Biochemist: The target is the gamma subunit of a bacterial sarcosine oxidase, with this sequence: MTPKSPLESVLKPGVHAAPDGATGVSIEERRDVVQLQLIARKDKAAEAGKAFARFLGQKSALGPLEGAQRNGLLICATGPLEHWVFAQGRSPADAIKELSGIAGASVSLFDQSTGRCVIRLAGRHAVDVLAKGAPLDLQGDALPATGASHTAIGHIPALVCRRTDPPCHDISVPRSYAGSFITWLGGAALEYGYVIEKPRSGG

The starting minibinder, 76 residues long, is: GLEEAYKELVKKLEKVLDKETGGKQTEEVKRFREKMKEEVEFQMKYHKGKLDDIRLVVDFLLAVFKRRIRKRFGKN

Where do they meet?

Structural biologist: The structures and binding changes here all come from computation, not experiment. The binder's second helix lays Phe32, Lys35 and Glu39 along the target's Pro135 and Leu136 loop, and Phe42, Gln43 and Tyr46 along the strand carrying target His150. On its third helix, Leu56, Phe60 and Val64 cover the surface around target Leu65 and Pro80. Each design is compared with the parent sequence, the best one so far.

Biochemist: Take lysine in place of Glu39, tryptophan in place of Leu56 and phenylalanine in place of Arg67. True or false: this design binds less tightly than the starting one.

Structural biologist: True, it is predicted to bind far less tightly. Lys39 pairs with target Asp137 but gives up the glutamate's contacts with Pro135, Leu136 and Thr151. Trp56 loses target Lys42 and Pro80, and Phe67 cannot keep the salt bridge to target Glu66. Any of these losses could contribute.

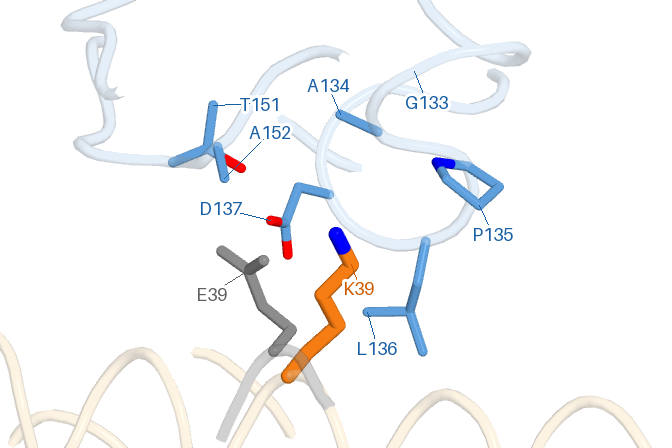
Lysine (orange) in place of binder Glu39 (gray), with target residues in blue, including Pro135, Asp137 and Thr151. Only one of the repeated predictions is pictured each time, with dashes for its possible hydrogen bonds; the text counts only contacts that most of the models share.

Biochemist: Does a design with valine in place of Glu39, glutamate in place of Val57 and serine in place of Phe60 outperform the parent sequence?

Structural biologist: No, it underperforms badly in the predictions. Val39 has no lasting contact, and position 57 still only grazes the target. Phe60 spans target Pro64, Leu65 and Thr78 through Pro80, whereas the small, polar serine just brushes Pro80, probably leaving that surface poorly covered.

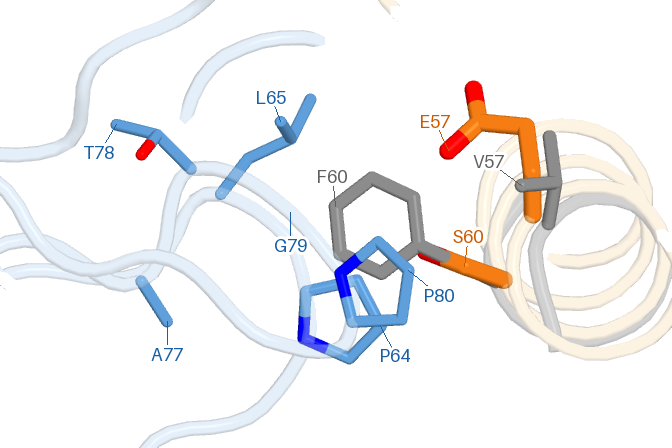
Serine in place of Phe60 and glutamate in place of Val57, with target Pro64, Leu65 and Pro80.

Biochemist: Is binding preserved with arginine in place of Lys35, alanine in place of His47 and serine in place of Val58?

Structural biologist: Yes, predicted binding is essentially preserved. Arg35 trades packing against target Pro135 for a salt bridge to Asp137, Ala47 falls short of target Pro80, and position 58 stays off the interface.

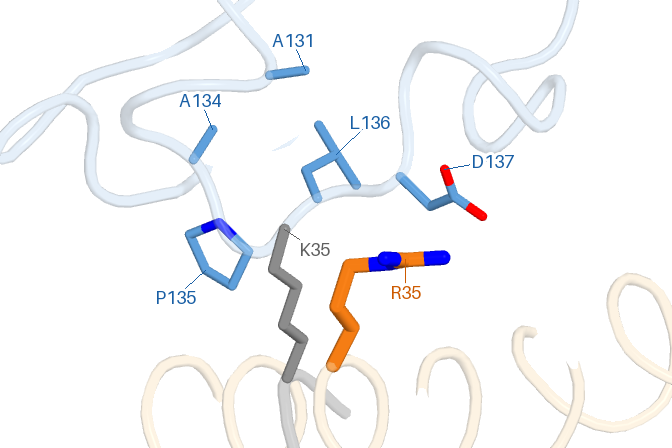
Arginine in place of Lys35, with target Pro135 and Asp137.

Biochemist: Quick question: do alanine in place of Lys35, proline in place of Phe60 and glutamine in place of Val64 improve binding?

Structural biologist: No, computed binding is worse. Ala35 and Gln64 still meet the target, but of the phenylalanine's partners, Pro60 keeps only target Pro80. Proline may also strain the helix, where Leu56 loses its hold on target Lys42 and Pro80.

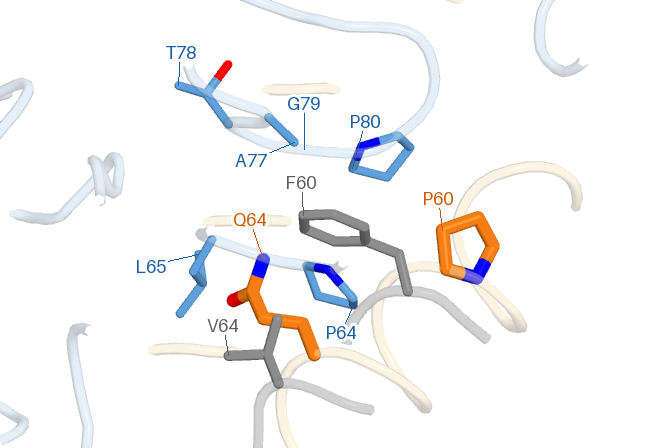
Proline in place of Phe60 and glutamine in place of Val64, with target Pro64, Leu65 and Pro80.

Biochemist: Can you say whether the binder attaches better with just arginine in place of Lys35?

Structural biologist: It is expected to attach about as before. Arg35 keeps target Pro135 and hydrogen-bonds to the backbone of Ala131 and Ala134, while binder Arg67 loses its salt bridge. The starting design remains the parent sequence.

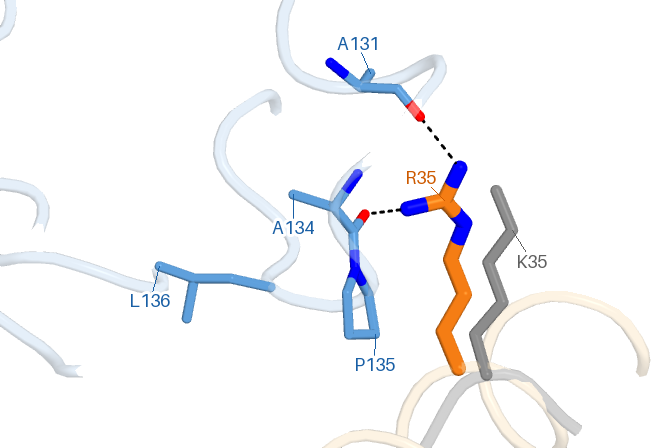
Arginine in place of Lys35, with target Ala131, Ala134 and Pro135.

Biochemist: True or false: glycine in place of Lys71 weakens binding.

Structural biologist: False; modelled binding is roughly equal. Glycine gives up most of the lysine's contact with target Asp141, and other contacts shift both ways, so that side chain seems dispensable.

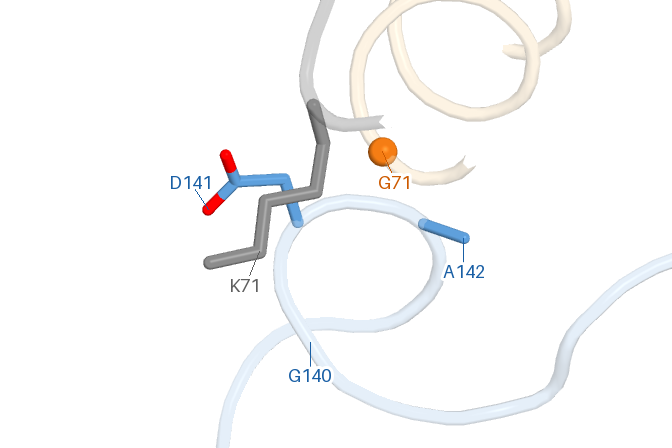
Glycine in place of Lys71, with target Asp141 and Ala142.

Biochemist: Does the design with glutamine in place of Glu39 outperform the parent sequence?

Structural biologist: Yes, it is predicted to bind better, and it becomes the parent sequence. Gln39 retains the packing against target Pro135 and Leu136 and the hydrogen bond to Thr151, and adds bonds to the backbone of Leu136 and His150. An amide both donates and accepts hydrogen bonds, which probably suits this backbone-lined spot better than a charged carboxylate that only accepts.

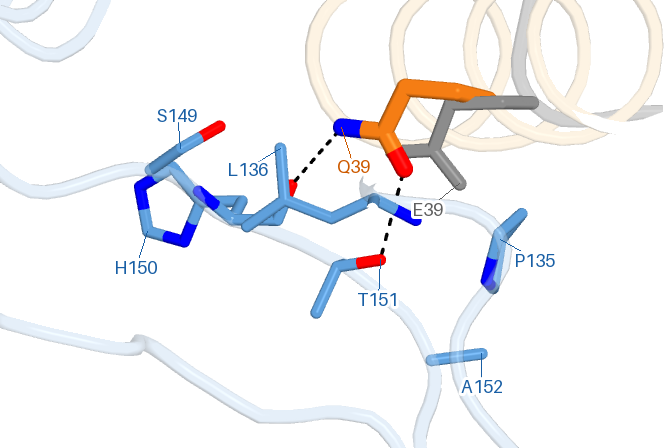
Glutamine in place of Glu39, with target Leu136, His150 and Thr151.

Biochemist: Is binding preserved with tryptophan in place of Phe60?

Structural biologist: Yes, essentially preserved in the predictions. The larger ring covers the same target residues, so the site appears to take either aromatic. The parent sequence keeps phenylalanine.

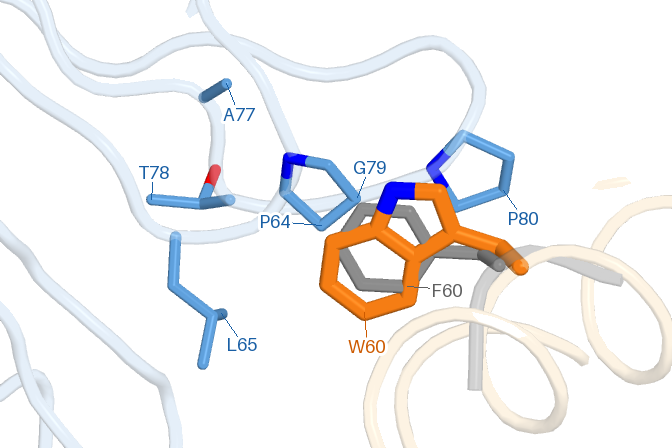
Tryptophan in place of Phe60, with target Pro64, Leu65 and Pro80.

Biochemist: Do histidine in place of Lys35, tyrosine in place of Gln39 and valine in place of Phe60 make it bind better?

Structural biologist: No, computed binding is much worse. His35 and Tyr39 still lie against target Pro135, but both positions lose their hydrogen bonds to the target backbone, although the tyrosine finds Ser149. Val60 reaches only target Pro64. Both helices lose contacts, so the blame cannot be assigned to one substitution.

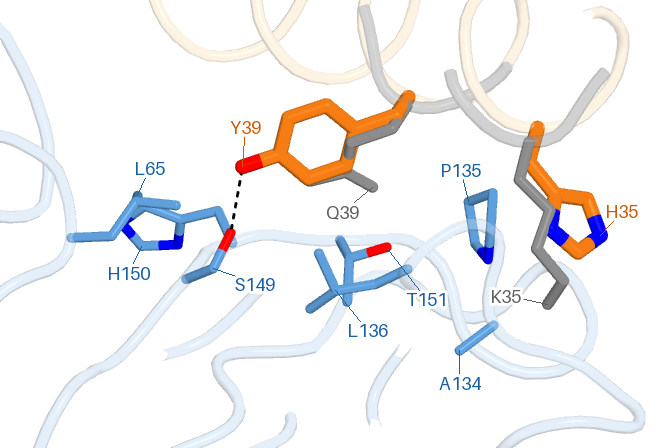
Tyrosine in place of Gln39 and histidine in place of Lys35, with target Pro135, Ser149 and Thr151.

Biochemist: Does it attach better with glycine in place of Phe42, arginine in place of Tyr46 and tryptophan in place of Phe60?

Structural biologist: No, it is expected to attach far less well. Gly42 loses all the ring's packing against target His150, Thr151, Ala152 and Pro157. Arg46 keeps target His150 and forms a salt bridge with Glu82, and Trp60 is tolerated alone. That makes glycine, which also tends to destabilize helices, the main suspect, though it is not isolated.

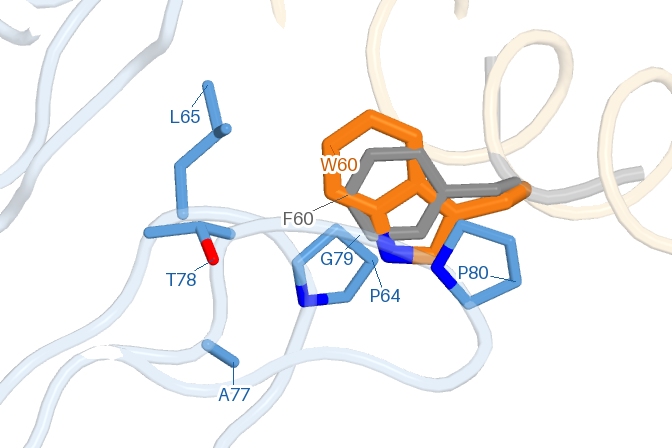
Tryptophan in place of Phe60, with target Pro64, Thr78 and Pro80.

Biochemist: True or false: binding weakens with methionine in place of Lys35, valine in place of Gln39 and alanine in place of Leu56.

Structural biologist: True, and the predicted drop is large. Met35 and Val39 touch target Pro135, but these nonpolar side chains cannot replace the lost hydrogen bonds. The short Ala56 keeps target Pro80 while losing Lys42 and Leu81.

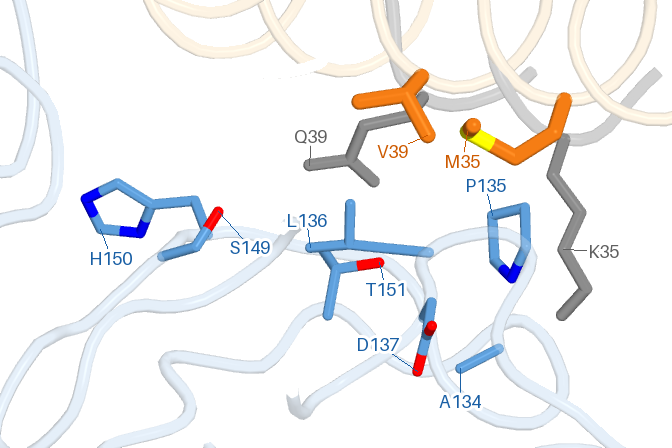
Valine in place of Gln39 and methionine in place of Lys35, with target Pro135, Leu136 and Thr151.

Biochemist: Does a design with isoleucine in place of Lys50, tryptophan in place of Phe60 and methionine in place of Arg68 outperform the parent sequence?

Structural biologist: Yes, its modelled binding is better, and all three substitutions are carried forward. At the end of the second helix, Lys50 only skims target Gln37 and Glu82, whereas Ile50 makes a hydrophobic contact with target Ile39. Trp60 gains target Ala77 and loses Leu65. Met68, on the third helix, gives up a salt bridge to target Asp137 and sits loosely near Leu65, Leu136 and Ala142. Since tryptophan alone changes little, the gain probably involves the other substitutions or the combination.

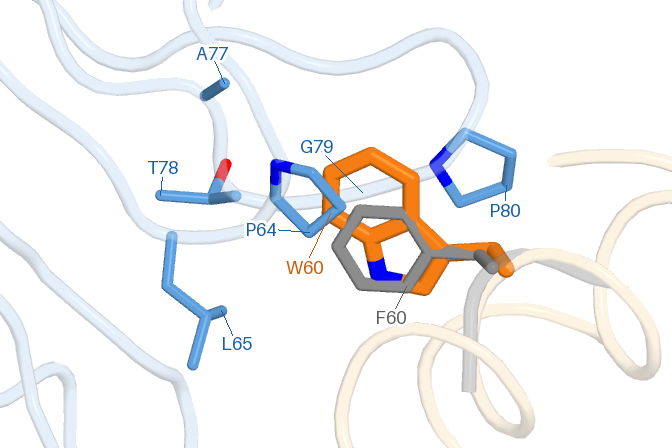
Tryptophan in place of Phe60, with target Pro64, Ala77 and Pro80.

Biochemist: In this new parent sequence, is binding preserved with arginine in place of Lys35?

Structural biologist: Yes, computed binding hardly moves. Lysine already bonds to the backbone of target Ala131 and Ala134, and arginine does the same with a little extra packing.

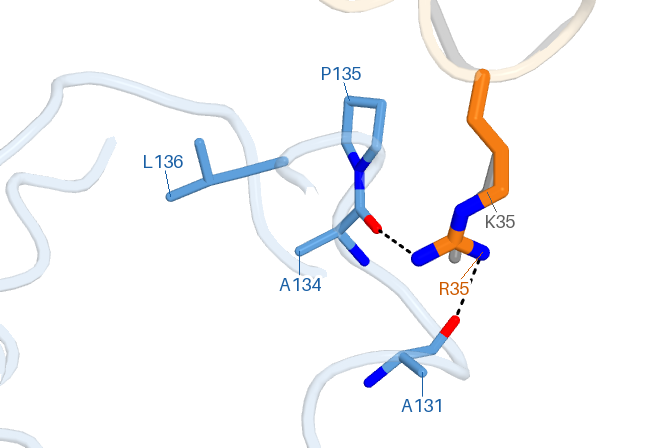
Arginine in place of Lys35, beside target Ala131, Ala134 and Pro135.

Biochemist: Do isoleucine in place of Val10, tyrosine in place of Phe32 and arginine in place of Lys35 improve binding?

Structural biologist: No, predicted binding stays about the same. Position 10, on the first helix, is off the interface. Tyr32 rests against target Asp137 as phenylalanine does, and Arg35 holds target Ala134 and Pro135 without the Ala131 bond.

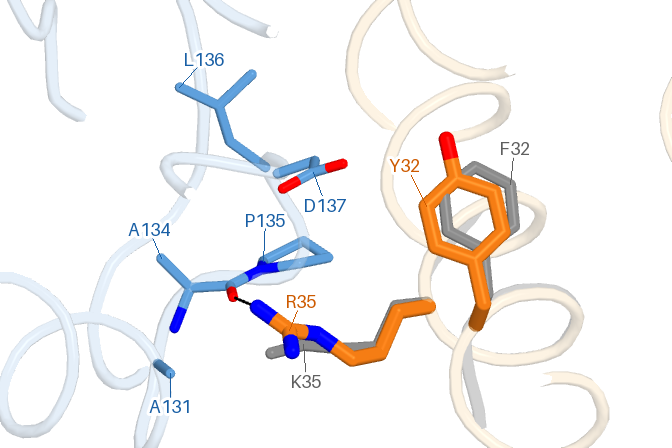
Arginine in place of Lys35 and tyrosine in place of Phe32, with target Ala134, Pro135 and Asp137.

Biochemist: Can you say whether it attaches better with serine in place of Val58?

Structural biologist: It is expected to attach much as before. Neither side chain at this third-helix position engages the target.

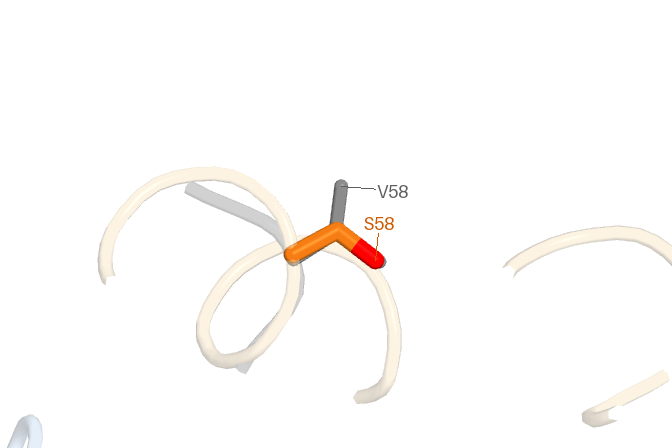
Serine in place of Val58, with no target residue near enough to show.

Biochemist: True or false: lysine in place of Leu51 makes it bind less tightly.

Structural biologist: False; modelled binding is roughly equal. This loop position lets go of target Pro80 and Leu81, and binder His47 loses its contacts too. The contacts do not explain why that costs so little.

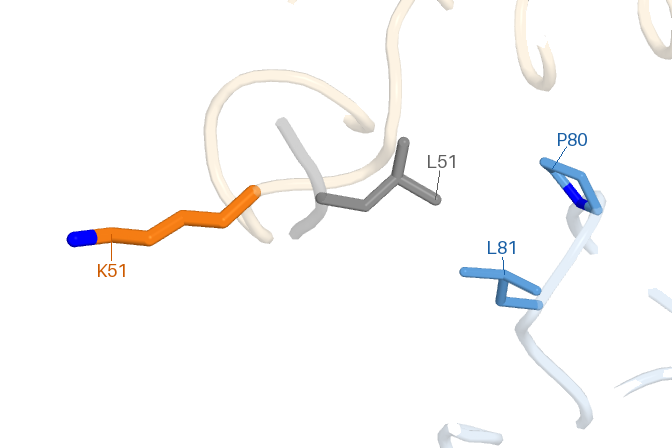
Lysine in place of Leu51, with target Pro80 and Leu81.

Biochemist: Does the design with phenylalanine in place of Tyr46 outperform the parent sequence?

Structural biologist: No, they are predicted to perform alike. Without the hydroxyl, the hydrogen bonds to target Gln37, Glu82 and His150 disappear, but the ring still lies against His150. Those bonds may add little because water can satisfy the same groups.

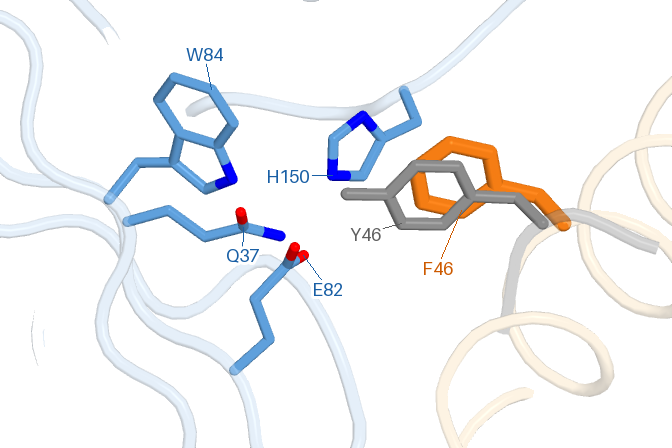
Phenylalanine in place of Tyr46, with target Gln37, Glu82 and His150.

Biochemist: Is binding preserved with alanine in place of His47?

Structural biologist: Yes, computed binding is essentially preserved. Alanine loses the backbone bond to target Thr78 and the contact with Pro80, and binder Gln43 loses its hydrogen bonds as well. These interactions seem to offer little net benefit, and the parent sequence stands.

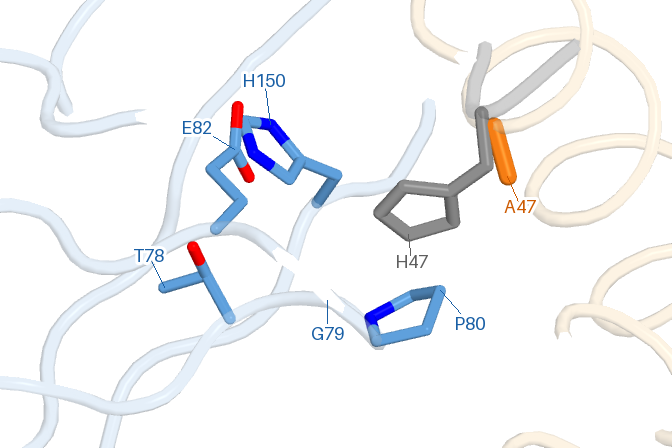
Alanine in place of His47, with target Thr78 and Pro80.

Biochemist: Which design is best overall?

Structural biologist: The one with glutamine in place of Glu39, isoleucine in place of Lys50, tryptophan in place of Phe60 and methionine in place of Arg68. It is predicted to bind far better than the starting design, with a confidently modelled interface. Its sequence is: GLEEAYKELVKKLEKVLDKETGGKQTEEVKRFREKMKEQVEFQMKYHKGILDDIRLVVDWLLAVFKRMIRKRFGKN

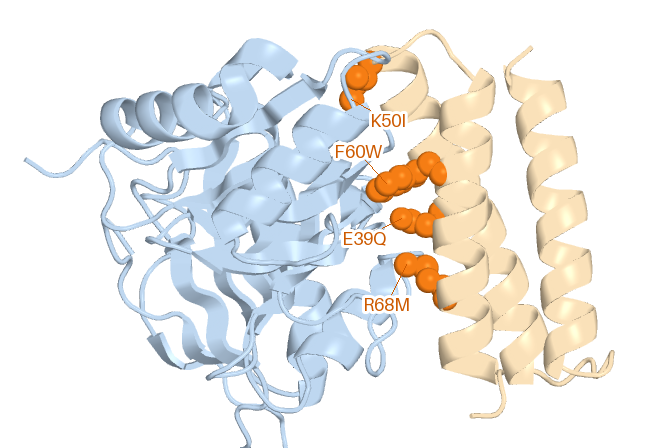
The final complex, with the target pale blue, the binder pale orange and side chains that differ from the start as orange spheres.

Biochemist: So what does this target want from a binder?

Structural biologist: The predictions favor glutamine at binder position 39, where an amide can hydrogen-bond to target Thr151 and the nearby backbone. It is the only gain traced to a single substitution. They also favor a broad aromatic ring at binder position 60, phenylalanine or tryptophan, over target Pro64 and Thr78 through Pro80. Lysine and arginine serve equally at binder position 35, beside target Pro135.

On the weaker evidence of combined substitutions, they favor keeping binder Phe42 against the target's His150 strand, keeping binder Leu56, and introducing the nonpolar Ile50 and Met68 together with Trp60. The binder's Tyr46 hydroxyl, His47, Leu51, Val58 and Lys71 each prove replaceable one at a time, so a visible contact need not be an important one.

Biochemist: And what should a design avoid?

Structural biologist: Lysine, valine or tyrosine at binder position 39, serine, proline or valine at 60, glycine at 42, and alanine or tryptophan at 56. Each appears only alongside other substitutions, so its own cost is uncertain, but every design carrying one is predicted to bind worse.